# Minibinder design against a Photobacterium orphan protein

The target is an orphan protein from Photobacterium.

Target sequence: MDKQQAIYQIMSFGPERDSAFSIYLNAEPSADNAPFIVTKPLLIKVLNKYLTHEIDDDDLEQWANLINFRDDIDGDAIEDWLYALGNQEMMGNNGNKKANIERMLALLNHQ

Starting binder: PPGLRDIVVELARGWRDDPEVARRASPEFRAAVDAFNAAVAAGSSRRNRRAQRRYLHGISKAAPESFRRRVYERLQ

This is the structural model for those sequences.
């Protein structure tokens, strides 16, 4: 599993996630330093995993922290959604995280 | 949601021009807005955009209810 595949396992909560962390954090520097792009389809996958209880609140927070603090993970394509996830009081339905995430998925899927 | 971040940024930039927001703007809210605007002025590198994200989170945490109400109105 290469570095980009390892980042995908981490960011998608894939079955190889735990071993992918070891590979990612110990990966040799690449001459091609292109970042991993967090896409809207990937975000949809993660939010669905949250709503089906495959991941919990702590997992979702860790996911967002990786985007916020890693130079090789690029969240610009989902910036507005990333902001909403960390600042749910700004969405108008303050205090109901599940409902806010369901609303976000409806908007993402409605296109 | 589309436009949410942009609405918050716009309203935060102009908070002094809204009497309902200005009356309720805590020192923490004012400081967070100043830090965010300074980070925007510092540049558009990926690292600066990450700093902007963190300061924007600070704005949201310190925002008065009147500010959140303006955001809701703009989302409609």
């Amino acid at each position: 599993m290469d570095k980009q595949q390892a980042i995908y396992q981490i960011m998608s909560f894939g079955p190889e996630r735990d071993s992918a962390f070891s590979i990612y954090l110990n990966a040799e520097p690449s001459a091609d330093n292109a970042p991993f792009i967090v896409t809207k389809p990937l975000l949809i996958k993660v939010l669905n995993k949250y709503l089906t209880h495959e991941i919990d609140d702590d997992d979702l927070e860790q996911w967002a922290n990786l985007i916020n603090f890693r130079d090789d993970i690029d969240g610009d394509a989902i910036e507005d959604w990333l902001y909403a996830l960390g600042n749910q009081e700004m969405m108008g339905n303050n205090g109901n995280k599940k409902a806010n995430i369901e609303r976000m998925l409806a908007l993402l899927n409605h296109q | 949601p589309p436009g949410l971040r942009d609405i918050v940024v716009e309203l935060a930039r102009g908070w002094r021009d809204d009497p309902e927001v200005a009356r309720r703007a805590s020192p923490e809210f004012r400081a967070a807005v100043d830090a965010f605007n300074a980070a925007v002025a510092a540049g558009s590198s990926r690292r600066n955009r990450r700093a902007q994200r963190r300061y924007l989170h600070g704005i949201s945490k310190a925002a008065p209810e009147s500010f959140r109400r303006r955001v809701y109105e703009r989302l409609q």

All structures are computed rather than measured, as is every verdict on whether a replacement strengthens, weakens or maintains binding.

## The F69 contact and the binder's N-terminal end

Round 1 tests R54E in binder helix 4, and predicted affinity stays about level with that of the starting design, which remains the reference. The arginine rests against target F69, whereas glutamate only grazes it. This suggests that neither the positive charge nor arginine's contact with the ring contributes much.

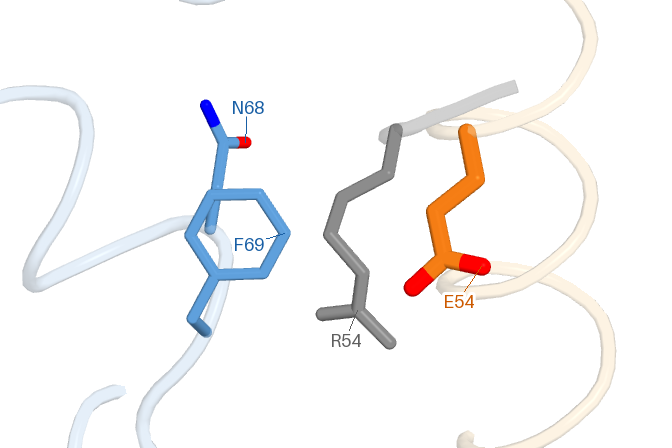
R54E near target N68 and F69, with the old side chain in gray, the new one in orange and target residues in blue. Here and below, any dashes link polar atoms that lie close in one sampled model; some don't hold up in repeat predictions, and the text doesn't count them.

In round 2, R5D in helix 1 is predicted to bind worse. R5 lies against target Y83, forms a salt bridge with E79 and hydrogen-bonds through the backbone to D80. The aspartate variant cannot be placed reliably on the target, so its contacts are unknown, though repulsion from these acidic residues is plausible. The reference stands.

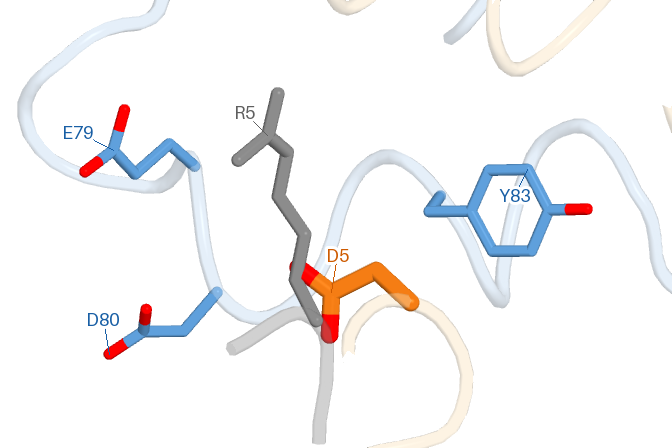
R5D with target E79, D80 and Y83.

Round 3 tries R5Q, and the predicted effect is negative. Glutamine keeps the contact with target Y83 but loses those with E79 and D80. Since a neutral side chain also falls short, repulsion is unlikely to be the whole explanation at this position. The replacement is dropped.

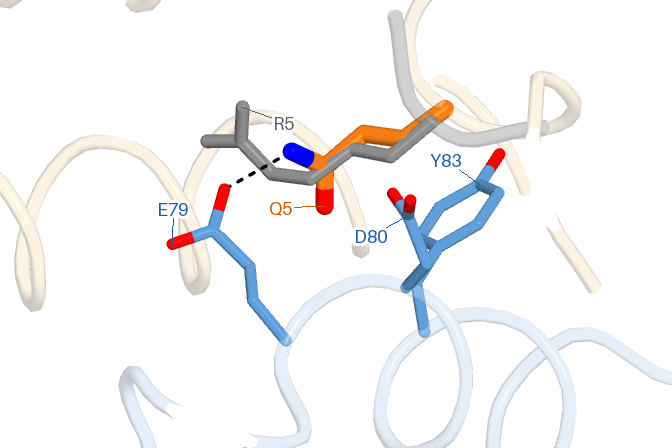
R5Q with target E79, D80 and Y83.

With P1G in round 4, predicted binding is essentially unchanged. The terminal proline touches target W81, M91 and L107, while glycine makes no lasting contact. The binder's tip therefore appears dispensable, although the reference keeps its proline.

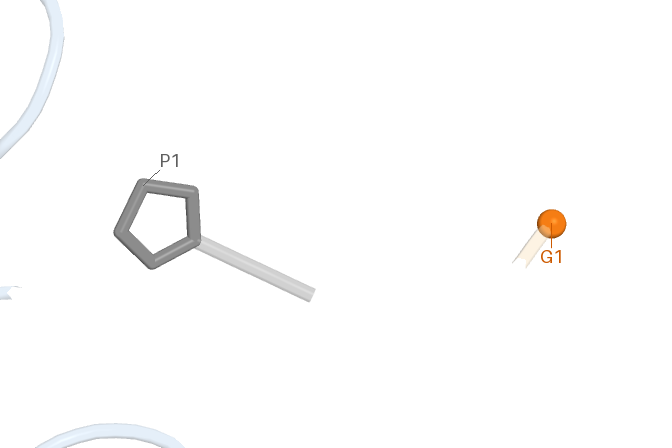
P1G, with the old binder superimposed on the new pose and no target residue near enough to draw.

## Helices 4 and 5 across the target face

Round 5 introduces V71I in helix 5, with a neutral predicted effect. Valine only brushes target M90, and the larger isoleucine settles against it. The added hydrophobic contact brings no evident benefit and is not carried forward.

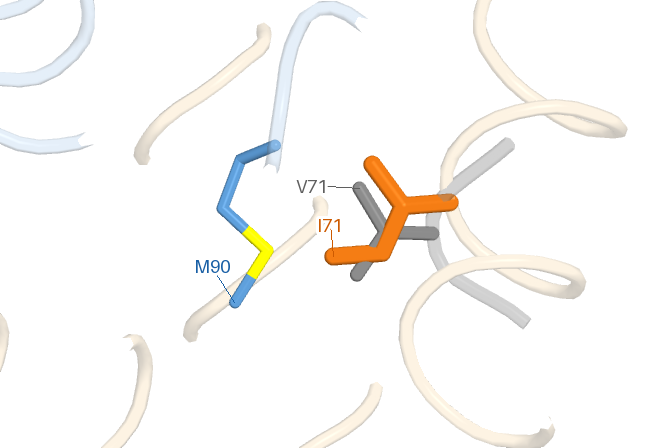
V71I beside target M90.

Round 6 tests H57Y in helix 4, and predicted affinity falls. Histidine hydrogen-bonds to target N87 and the backbone of G86, whereas the tyrosine variant has no dependable binding geometry. The longer ring may be unable to place a polar atom where histidine does. H57 stays.

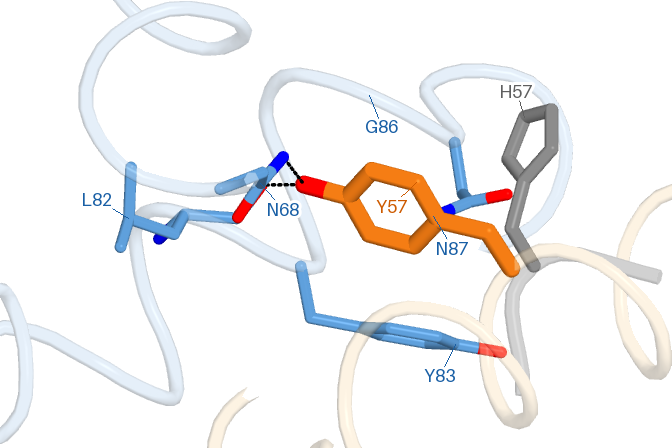
H57Y with target N68, L82, Y83, G86 and N87.

The L56G variant of round 7 is expected to be a weaker binder. Leucine, in helix 4, lies against target Y83, while glycine is left with marginal contact to Y83 and N87. Removing the side chain probably leaves the tyrosine less well covered, and glycine may also loosen the helix. The reference is unchanged.

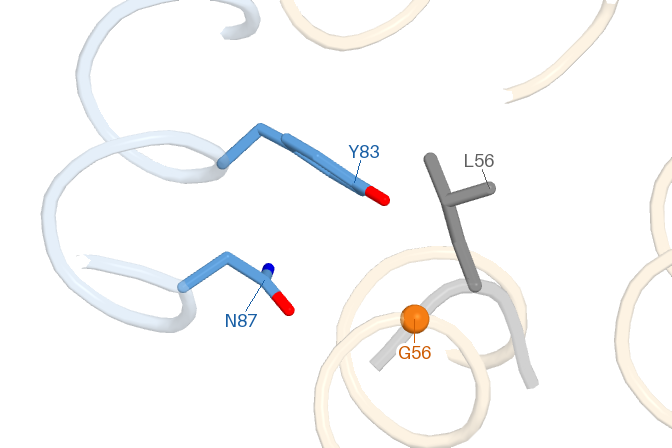
L56G with target Y83 and N87.

In round 8, R54W is predicted to bind better and becomes the reference. Like arginine, tryptophan contacts target F69, but it offers a broad aromatic surface, which likely suits a phenylalanine better than either arginine or glutamate does. Elsewhere, binder L4 gains contact with target N87 and M91, and binder R49 forms a salt bridge with target E79. These shifts may contribute.

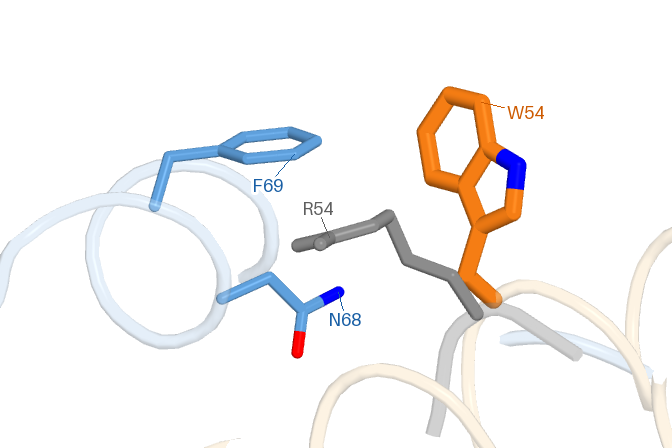
R54W with target N68 and F69.

## The E89–G92 segment and its neighbors

Round 9 adds Y72R in helix 5, and predicted affinity rises sharply, making R54W/Y72R the reference. Tyrosine had rested on target M91 and G92. Arginine retains the G92 contact and hydrogen-bonds to the backbone of E89. A long, flexible donor seems well matched to this backbone, and its positive charge may suit the acidic surroundings.

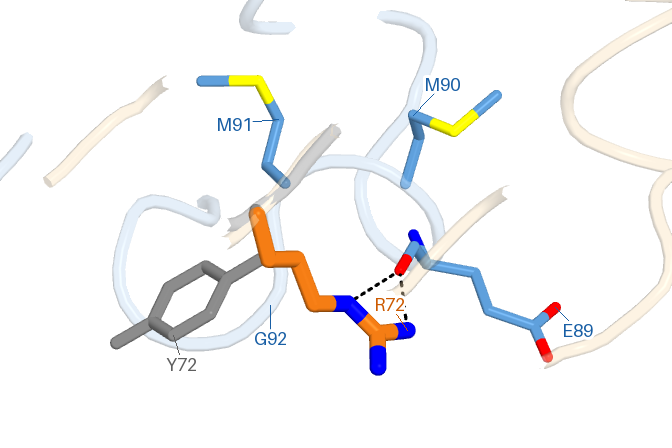
Y72R with target E89, M90, M91 and G92, the old binder superimposed on the new pose.

Round 10 tests L4S in helix 1, and the predicted effect is strongly negative. Leucine spans target Y83, N87 and M91. Serine keeps only M91 of these and adds a hydrogen bond to the D80 backbone, while binder R49 loses its salt bridge with target E79. The new polar bond apparently cannot make up for the lost hydrophobic bulk, and L4 is retained.

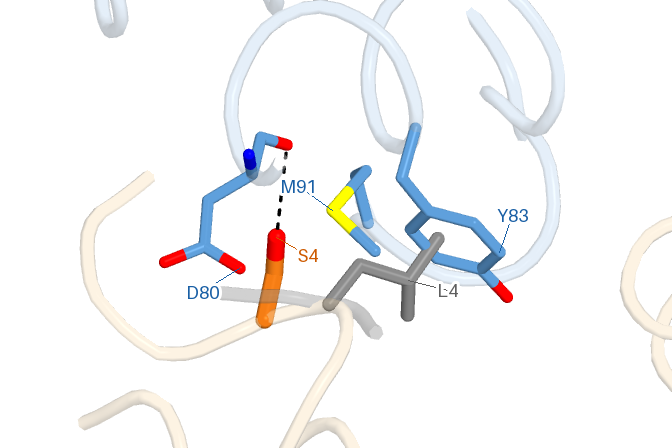
L4S with target D80, Y83 and M91, the old binder superimposed on the new pose.

R72E, in round 11, is predicted to bind much worse. Glutamate cannot donate arginine's hydrogen bond to the target E89 backbone and hardly reaches G92, and the binder shifts on the target. This supports the inference that position 72 benefits from a positively charged donor. R72 stays.

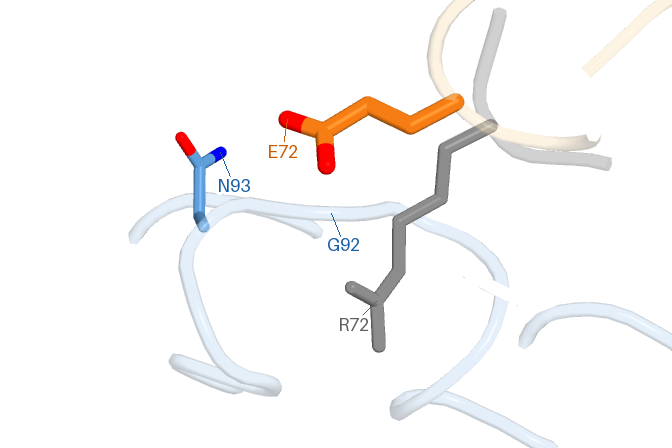
R72E with target G92 and N93, the old binder superimposed on the new pose.

For R68L in round 12, the predicted effect is positive, and R54W/Y72R/R68L becomes the reference. Both side chains lie against target E89 and M90 from helix 5, but leucine gives up arginine's salt bridge with E89. Binder L4, V8 and L56 also gain contact with M90, while binder F67 loses it. A nonpolar enclosure for this methionine appears to be worth more than the ion pair.

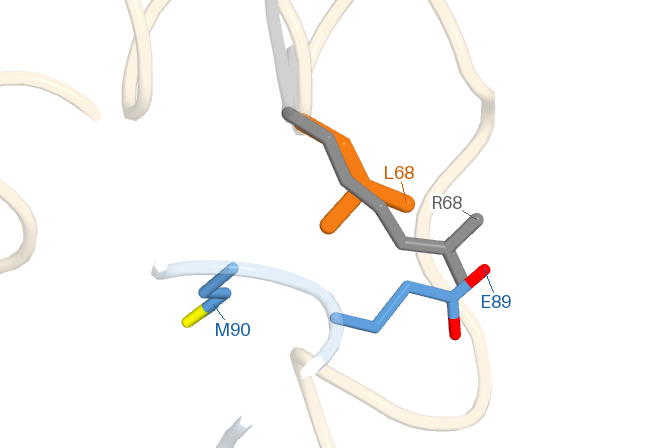
R68L with target E89 and M90.

## Side chains around Y83 and M90

Round 13 tests R5K, and predicted affinity falls steeply. In the current reference, R5 contacts only target Y83. Lysine leaves that ring, forms a salt bridge with E79 and bonds through the backbone to D80, while binder R49 loses its own bridge to E79. Positive charge alone is evidently insufficient, and lysine may merely compete with R49. It is not kept.

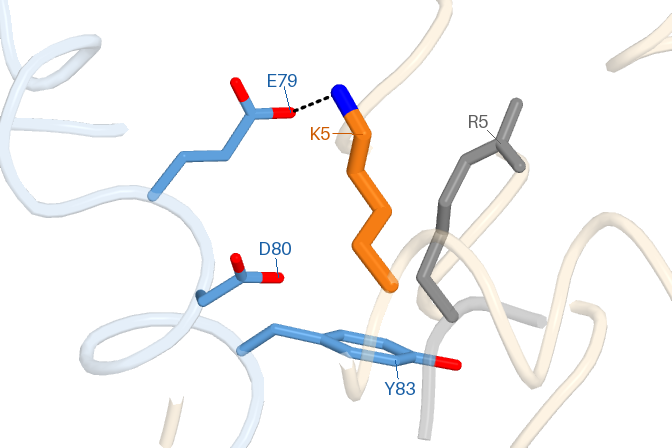
R5K with target E79, D80 and Y83.

With R5I in round 14, the design is expected to be a far weaker binder. Isoleucine touches target Y83 as arginine does, so the local contacts do not explain the loss, although binder R53 does lose its salt bridge with target D76. R5 is retained. Its combination of length, charge and a flat end group may be what aspartate, glutamine, lysine and isoleucine all lack.

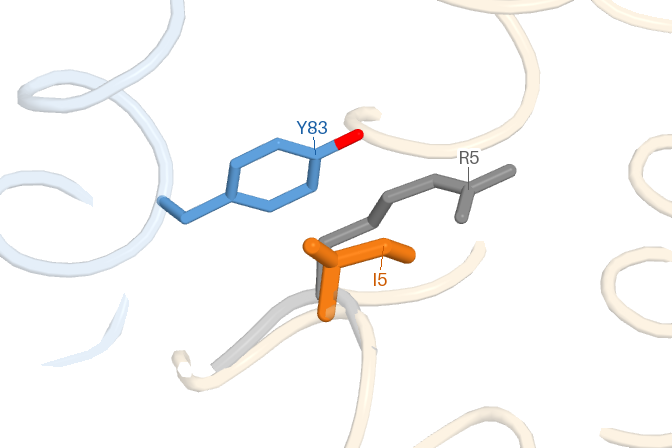
R5I beside target Y83.

Round 15 introduces L56A, with a large negative predicted effect. Leucine now reaches target Y83, N87 and M90, but alanine reaches only Y83, and binder L4 loses touch with target M90 and M91. Because alanine favors helices, this result and L56G together point to missing bulk as the likely cause. L56 stays.

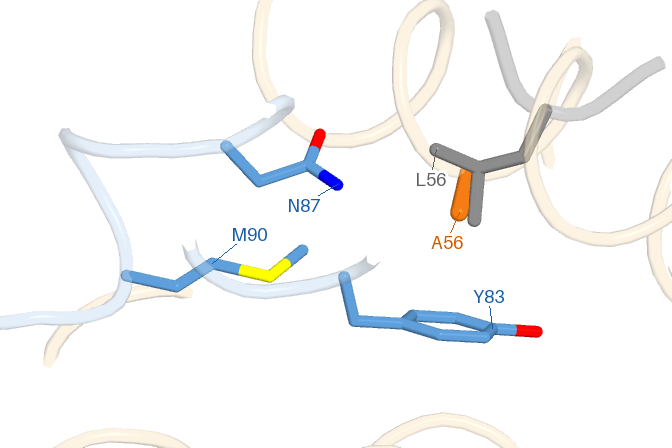
L56A with target Y83, N87 and M90.

In round 16, R53F in helix 4 is predicted to bind far worse. Arginine hydrogen-bonds to target N68, forms a salt bridge with D76 and lies along L82 and Y83. Phenylalanine can provide neither polar interaction, which may be why no trustworthy complex is obtained. The reference holds.

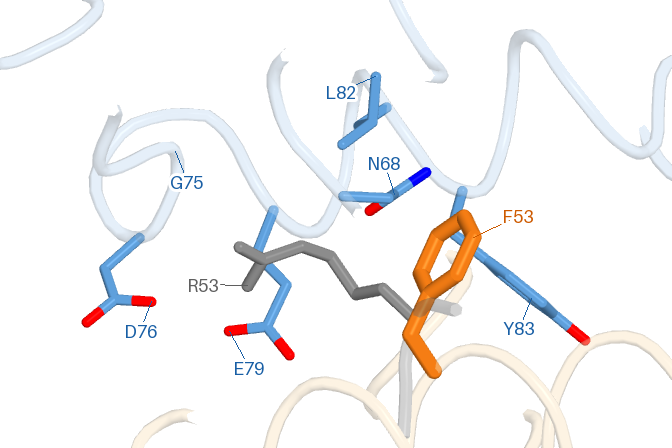
R53F with target N68, D76, E79, L82 and Y83.

Round 17 tries R53Y, and predicted affinity drops substantially. Tyrosine still touches target N68 and Y83, but the hydrogen bond, the salt bridge and the L82 contact disappear. A hydroxyl on a rigid ring seems a poor substitute for arginine's reach and charge, and R53 is kept.

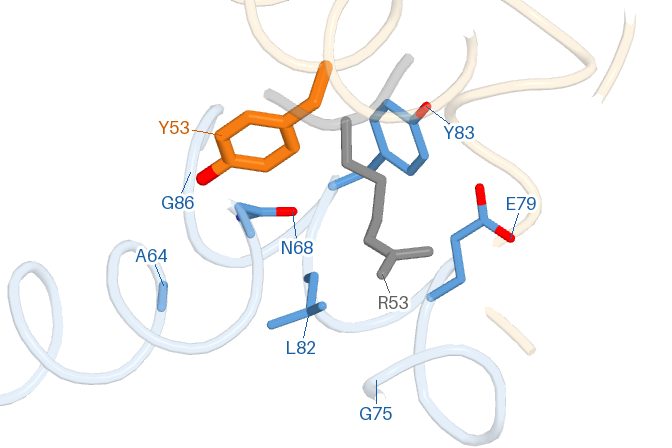
R53Y with target N68, E79, L82 and Y83.

Round 18 applies V71I to the current reference, and the predicted effect is strongly negative, in contrast to round 5. Both side chains contact target M90, and the only loss is the salt bridge between binder R53 and target D76, so the cause is unclear. With L68 now nearby, there may be less room around M90. V71 stays.

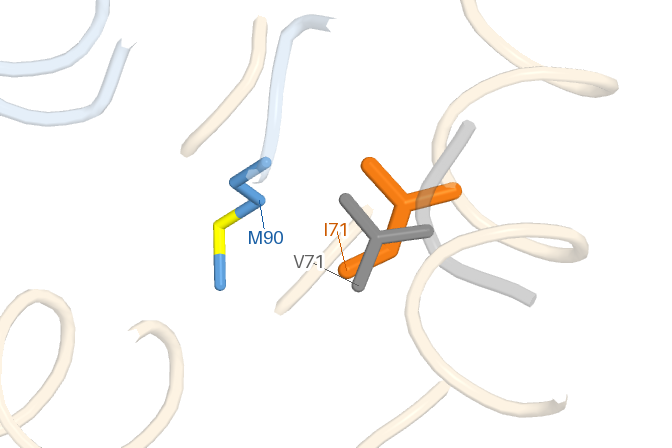
V71I next to target M90.

## The resulting design and the target's preferences

The best design overall is R54W/R68L/Y72R. It is predicted to bind far better than the starting design, and its interface is modelled with confidence.

Final binder: PPGLRDIVVELARGWRDDPEVARRASPEFRAAVDAFNAAVAAGSSRRNRRAQRWYLHGISKAAPESFLRRVRERLQ

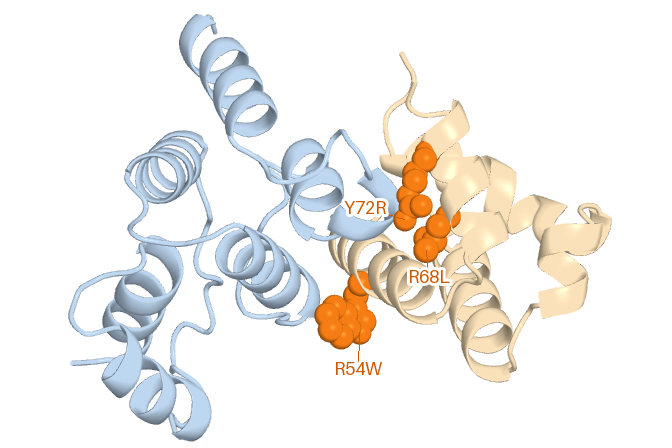
The whole final complex, with the target in pale blue, the binder in pale orange and side chains that differ from the start as orange spheres.

The predictions favor a hydrophobic core over target Y83, N87, M90 and M91, formed by leucines at binder positions 4, 56 and 68, with valine at 71. They also favor a large aromatic side chain at binder position 54, against target F69.

Around this core, the preferred polar groups are specific. Binder R53 links target N68 and D76, binder H57 bonds to target G86 and N87, and binder R72 reaches the target E89 backbone. Binder position 5, beside target Y83, favors arginine over every alternative tried. Binder R49 pairs with target D76 and E79 in the model, but was not itself varied.

The changes disfavored by the predictions are small side chains at binder positions 4 and 56, phenylalanine or tyrosine at 53, tyrosine at 57, acidic residues at 5 and 72, and isoleucine at 71 once the other replacements are in place.